# Nanobody design against PilH

The target is the twitching motility two-component system response regulator PilH from Breoghania.

Target sequence: MATALIVDDDPDWLTLIEIVLGKEGMGTMKCTEGRGAFDVARMEHPDLIILDVFMPGVDGFQLLWQLQNTPETKEIPIVMVSSRDSVMDVSWGERLGAFTYISKNAPFKELAPLLAEAASAALSAAAQDRMSDAG

Starting nanobody, numbered sequentially along the chain: EVQLVESGGGVVQPGGSLRLSCAASGSIRDMDILAWYRQAPGKQRELVALIIDEDYTGSADSVKGRFTISRVNAKDTVYLQMNSLRPEDTALYYCYMNRETGSSSDQYWGQGTLVTVSS

Predicted structure:
Amino acid sequence: MATALIVDDDPDWLTLIEIVLGKEGMGTMKCTEGRGAFDVARMEHPDLIILDVFMPGVDGFQLLWQLQNTPETKEIPIVMVSSRDSVMDVSWGERLGAFTYISKNAPFKELAPLLAEAASAALSAAAQDRMSDAG
Amino acid sequence: EVQLVESGGGVVQPGGSLRLSCAASGSIRDMDILAWYRQAPGKQRELVALIIDEDYTGSADSVKGRFTISRVNAKDTVYLQMNSLRPEDTALYYCYMNRETGSSSDQYWGQGTLVTVSS
């Protein structure tokens, strides 16, 4: 069973994301403070990270960069889910290595399947990379 | 305009069960989100359980395995089945519904029903 780490300071969003990923058969770990999220990712080795941009005391883009530039975590796919959804914000997240970027401003009926598809695609892409290395 | 009226709250002992009802004054078939929230004294309102369309349903970690949300479209009613109640579940429980149309969102809140779990 694949496990996702959800990093978001809003407990309602943590619940919403967990419900969507749970229907996809994923387990979840939740982190309400971005400050500890890097250490959790290193210690727990999640298969996927769902990451918010705006959190108290932590810039989610900075955390994304850190995860992508650390050997222990750089292969973990990261899906951004954020209310910051300008073209510049989305482009910046993708340039920093996010697998995809999903707006919290989308209607829930559109957001839920988008998140489910993104999580599945991210896990599949990571699995394909491991298989091509093997041979 | 849709009005929501909650019922079913009351006083129960720890380990007991209650079933909350939320009756809508109009059709709930086209609602995109159906949810229950709660607010304990001195705390922020928190999500308890939700249904998104007909595809996603679930509950918050604090009540997972104990509370179940359901809907009966023919009755325009949403329910919250609460089992294995604990003193920390004591709160005012609100029904919430959301209908999204294009770029706008209609949100409806009930007035709440009080659940008290004796310690």

All structures and binding effects here are computed rather than measured.

1. The thing to know about E100R is that it is predicted to weaken the interaction greatly. Glu100, in the binder's CDR3, rests against target Pro107; with arginine, the binder cannot be placed reliably. A positive charge near target Lys109 may be unfavorable. Glu100 stays.

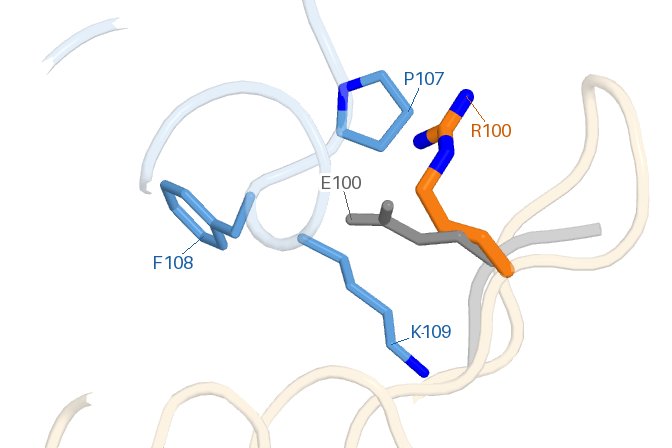
E100R beside target Pro107, Phe108 and Lys109, with the old side chain gray, the new one orange and target residues blue. Here and below, any dashes link polar atoms that lie close in one sampled model; the text counts only contacts that most of the models share.

2. If the binder undergoes D53S, its complex is expected to form about as readily. Asp53 in CDR2 lies against target Lys109, which serine hardly reaches. Elsewhere, binder Glu100 gains a backbone hydrogen bond with Lys109, and binder Asp61 settles against target Lys30, perhaps compensating. The starting design is kept.

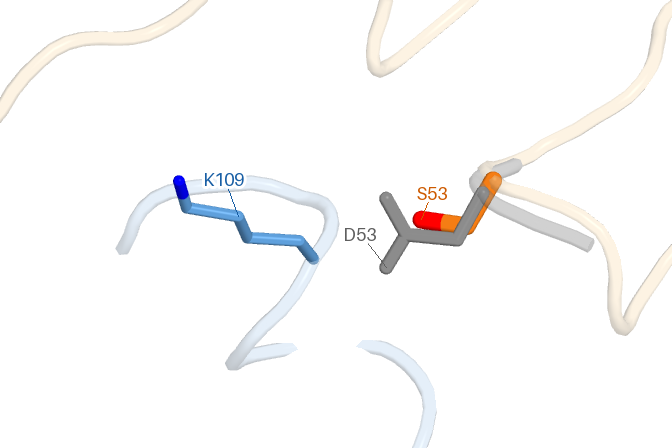
D53S beside target Lys109.

3. The D32Q variant's affinity is estimated to be far lower than that of the best design so far. Asp32 in CDR1 forms a salt bridge with target Lys109. Neutral glutamine cannot pair charges, which may explain why the variant has no dependable modelled position. Asp32 stays.

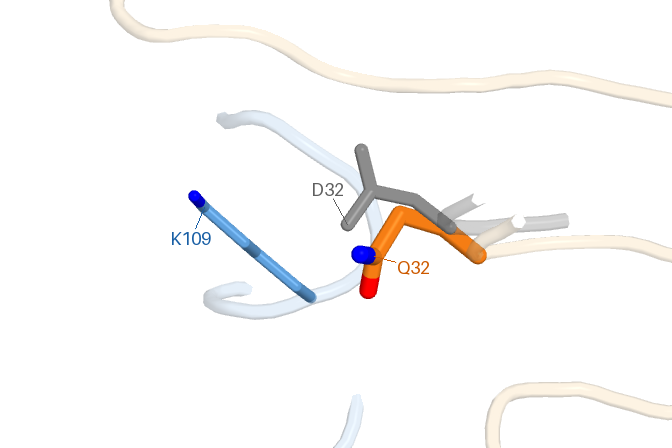
D32Q beside target Lys109.

4. The variant with I33Y, Y56V and S59V looks, in prediction, like a much worse binder and is dropped. Beforehand, Ile33 in CDR1 contacts target Phe108. In CDR2, Tyr56 covers target Val20, Lys23 and Ala112, while Ser59 only grazes the target. No reliable complex emerges afterward. Valine may be too short to replace the ring, but the three effects cannot be separated.

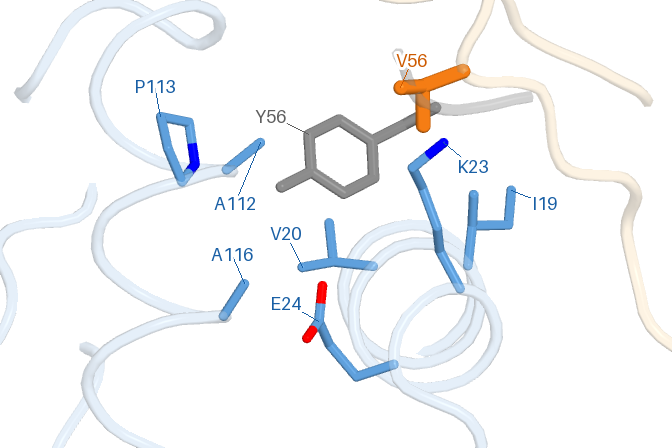
Y56V laid onto the earlier design's pose, near target Val20, Lys23 and Ala112.

5. Swap in I33L and the binder ends up with much stronger predicted binding. Both isoleucine and leucine at this CDR1 position meet target Phe108, so the contacts alone do not explain the gain. Leucine branches farther from the backbone and may fit the ring better. This becomes the best design so far.

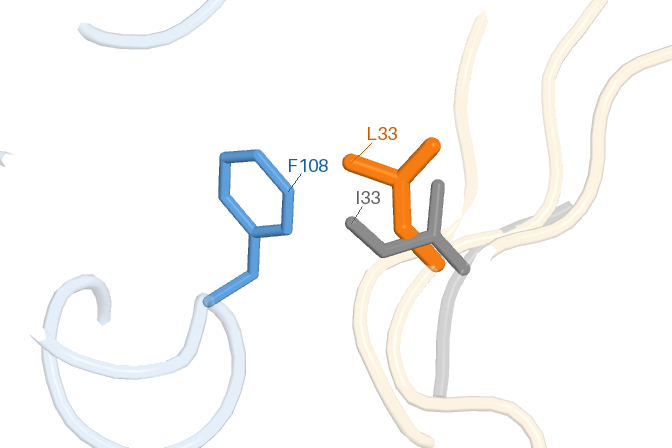
I33L beside target Phe108.

6. Together, D53G, T57E and E100Q are predicted to strengthen the interaction. In CDR2, Gly53 gives up most contact with target Lys109, and Glu57, like threonine, only skims target Ile19. Gln100 in CDR3 stays against target Pro107, suggesting that a negative charge is unnecessary there. Binder Asp30 gains a backbone hydrogen bond with Lys109, and framework Tyr37 now touches and hydrogen-bonds to target Asp12. No single replacement can take the credit, and all three are carried forward.

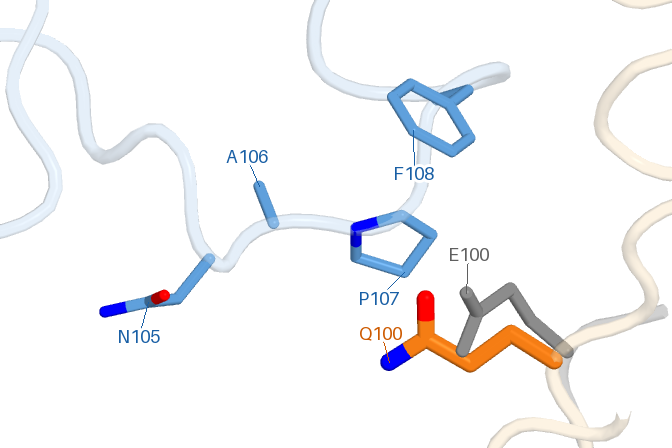
E100Q beside target Asn105, Ala106, Pro107 and Phe108.

7. If the binder undergoes G53A, its complex is expected to form less readily. The added methyl group in CDR2 reaches target Lys109, but binder Asp30 loses its backbone hydrogen bond with that lysine. Glycine's small size or flexibility may allow that bond, and Gly53 stays.

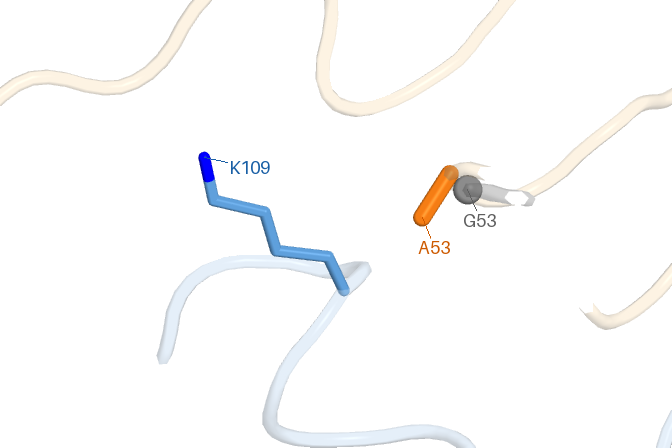
G53A beside target Lys109.

8. With Y56E, E57Y and Q100L, affinity is estimated to be far lower than that of the best design so far. Binder Tyr56 had covered target Val20, Lys23, Ala112 and Pro113, binder Glu57 had brushed target Ile19, and binder Gln100 had met target Pro107. The variant cannot be placed with confidence and is discarded. Trading an aromatic ring for a charge on a largely nonpolar patch is one possible cause.

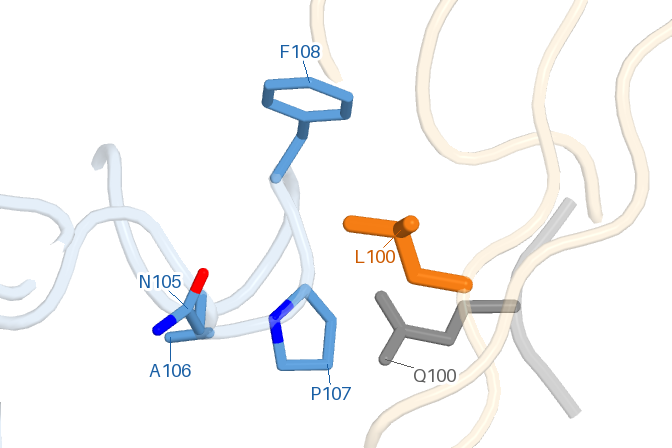
Q100L laid onto the earlier design's pose, near target Asn105, Ala106, Pro107 and Phe108.

9. As modelled, the N98L variant looks like a better binder than the best design so far. Position 98 in CDR3 touches target Phe108 before and after, and nonpolar leucine probably suits that ring better than a polar amide does. The gain comes even though binder Asp32 loses contact with Phe108, and binder Ile52 with target Ala112. Leu98 is carried forward.

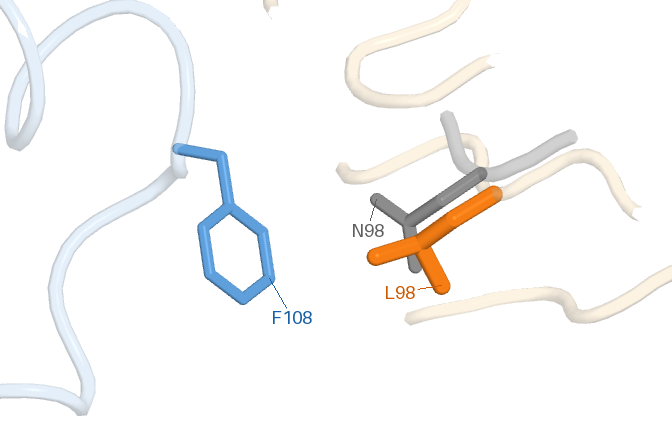
N98L beside target Phe108.

10. Swap in M31F and the binder is predicted to bind much like the best design so far. Methionine and phenylalanine at this CDR1 position both make only glancing contact with target Lys109, so the ring appears to have little to engage. Met31 stays.

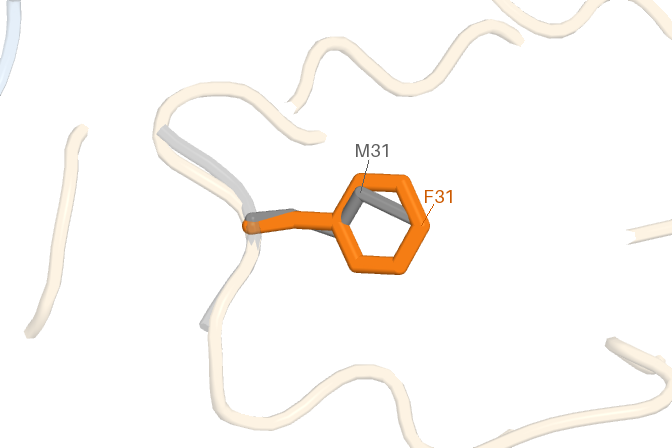
M31F, with no target residue close enough to be drawn.

11. The combination of L50T, G53D and G58D, all in CDR2, is predicted to weaken the interaction greatly. The binder shifts: Leu50 had contacted target Leu16 and Ile19, whereas Thr50 meets target Thr15 and Ile19. Binder Asp58 presses a charged side chain against nonpolar Ile19, and binder Asp53 scarcely reaches target Lys109. Binder Asp32 moves from Lys109 to target Phe108, and the hydrogen bonds gained in step 6 disappear. Added polarity over a hydrophobic helix face may be responsible. None of the replacements is kept.

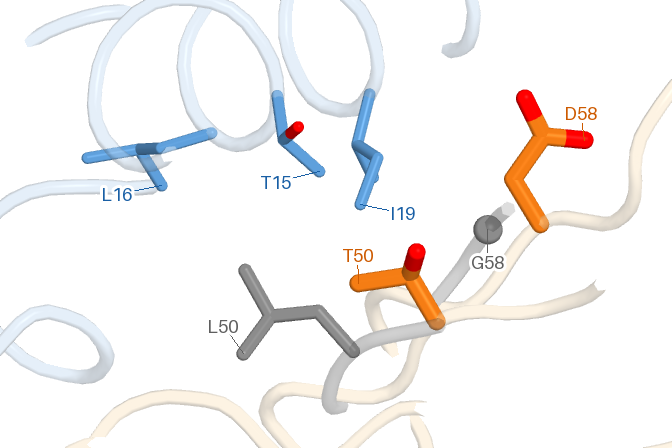
L50T and G58D beside target Thr15, Leu16 and Ile19.

12. If the binder undergoes L33F, its complex is expected to form less readily. The new CDR1 ring still meets target Phe108, and binder Ile52 regains target Ala112. However, binder Asp30 and Tyr37 lose their hydrogen bonds with target Lys109 and Asp12, respectively. The extra bulk may nudge these partners apart. Leu33 stays.

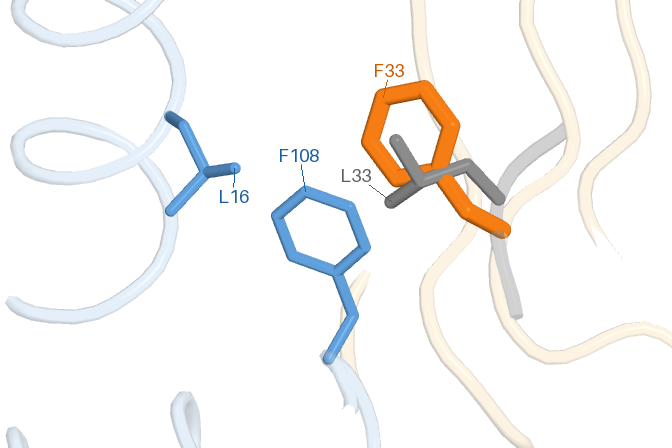
L33F beside target Leu16 and Phe108.

13. The affinity of the variant with I52V, Y56F and E57Y is estimated to be lower than that of the best design so far. In CDR2, the shorter Val52 keeps target Phe108 but loses target Leu16. Binder Phe56 keeps tyrosine's contacts and adds target Pro113 and Ala116, while binder position 57 still only skims target Ile19. Losing Leu16 could outweigh the added contacts, though no replacement is isolated. The variant is dropped.

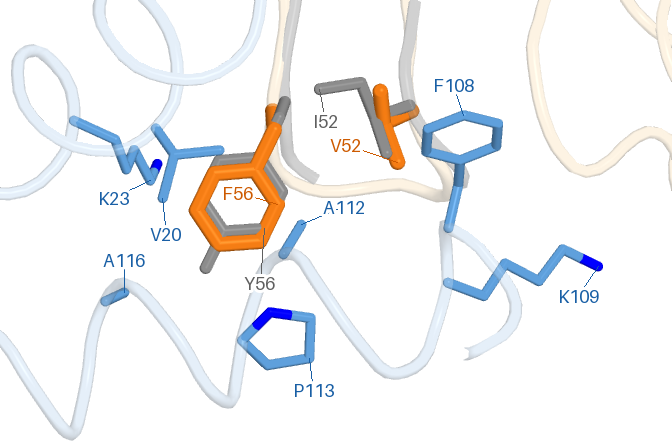
Y56F and I52V near target Val20, Lys23, Phe108, Ala112, Pro113 and Ala116.

14. The variant with M31Y, D32I and L98I looks, by computation, like a far worse binder and is set aside. In CDR1, Asp32 had rested against target Lys109, with Met31 at its fringe; in CDR3, Leu98 had met target Phe108. No trustworthy arrangement is found for the variant. Losing the acidic side chain would fit step 3, although the other replacements may contribute.

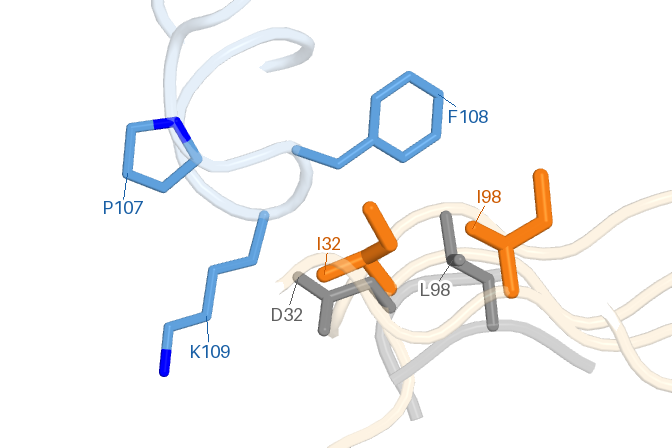
D32I and L98I beside target Pro107, Phe108 and Lys109.

15. Swap in M31W, D32K and G53E and predicted binding ends up far weaker. Of the original CDR1 and CDR2 residues replaced, only Asp32 sits firmly against target Lys109. Lysine there may repel it, but the variant's placement is too uncertain to show new contacts, and the larger residues at binder positions 31 and 53 could also matter. None is kept.

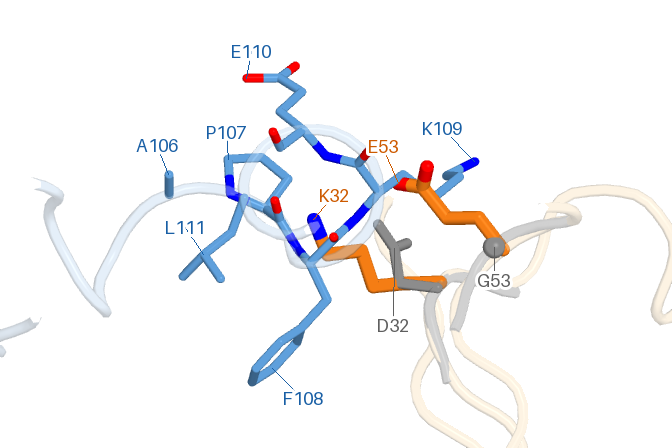
D32K and G53E laid onto the earlier design's pose, near target Phe108, Lys109 and Glu110.

16. The thing to know about I52L is that it weakens the modelled interaction. Leucine at this CDR2 position keeps isoleucine's contacts with target Leu16 and Phe108 and adds target Ala112. The contacts do not explain the loss, though isoleucine's shape may fit better. Ile52 stays.

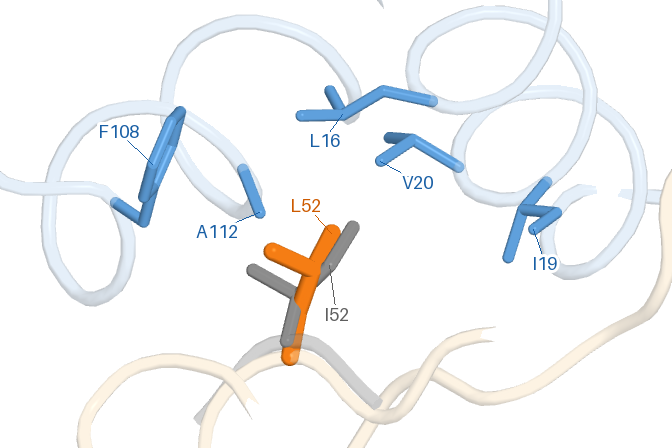
I52L among target Leu16, Ile19, Val20, Phe108 and Ala112.

The best design overall comes from step 9. It carries I33L, D53G, T57E, N98L and E100Q, and is predicted to bind far better than the start, with a confidently modelled interface.

Final sequence: EVQLVESGGGVVQPGGSLRLSCAASGSIRDMDLLAWYRQAPGKQRELVALIIGEDYEGSADSVKGRFTISRVNAKDTVYLQMNSLRPEDTALYYCYMLRQTGSSSDQYWGQGTLVTVSS

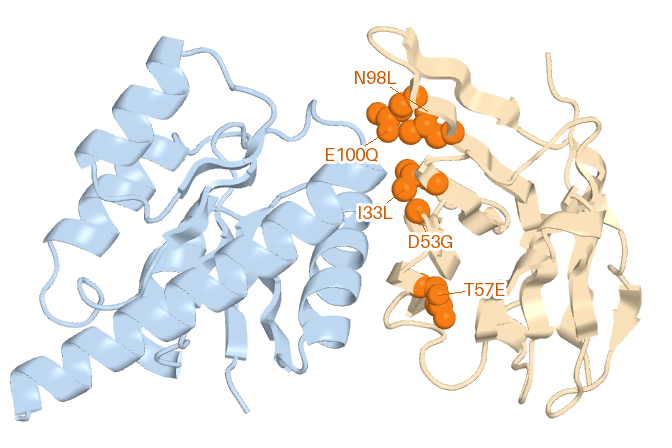
The whole final complex, with the target pale blue, the binder pale orange and side chains that differ from the start as orange spheres.

The predictions favor a binder that covers target Phe108 and the helix face bearing Leu16, Ile19 and Val20 with well-fitted hydrophobic side chains. On the binder, that means leucine at 33 and 98 and isoleucine at 52. Leu50 and an aromatic ring at 56 also appear useful, though both are changed only in combinations.

Around target Lys109, they favor binder Asp32, even though its initial salt bridge is absent from the final model, and a small Gly53. Neutral binder Gln100 touches target Pro107 and Phe108 and hydrogen-bonds to the latter's backbone. Binder Asp30, Tyr37 and Asp55 hydrogen-bond with target Lys109, Asp12 and Lys23, respectively, and framework Asp61 and Lys64 form salt bridges with target Lys30 and Glu18, although no step replaces these residues.

On the binder, the predictions disfavor arginine at 100, loss of the acid at 32, an aromatic ring at 33 and, less certainly, added polarity at 50, 56 or 58. Extra contact alone is a poor guide: Ala53 and Leu52 each touch more of the target, yet lower the predicted affinity.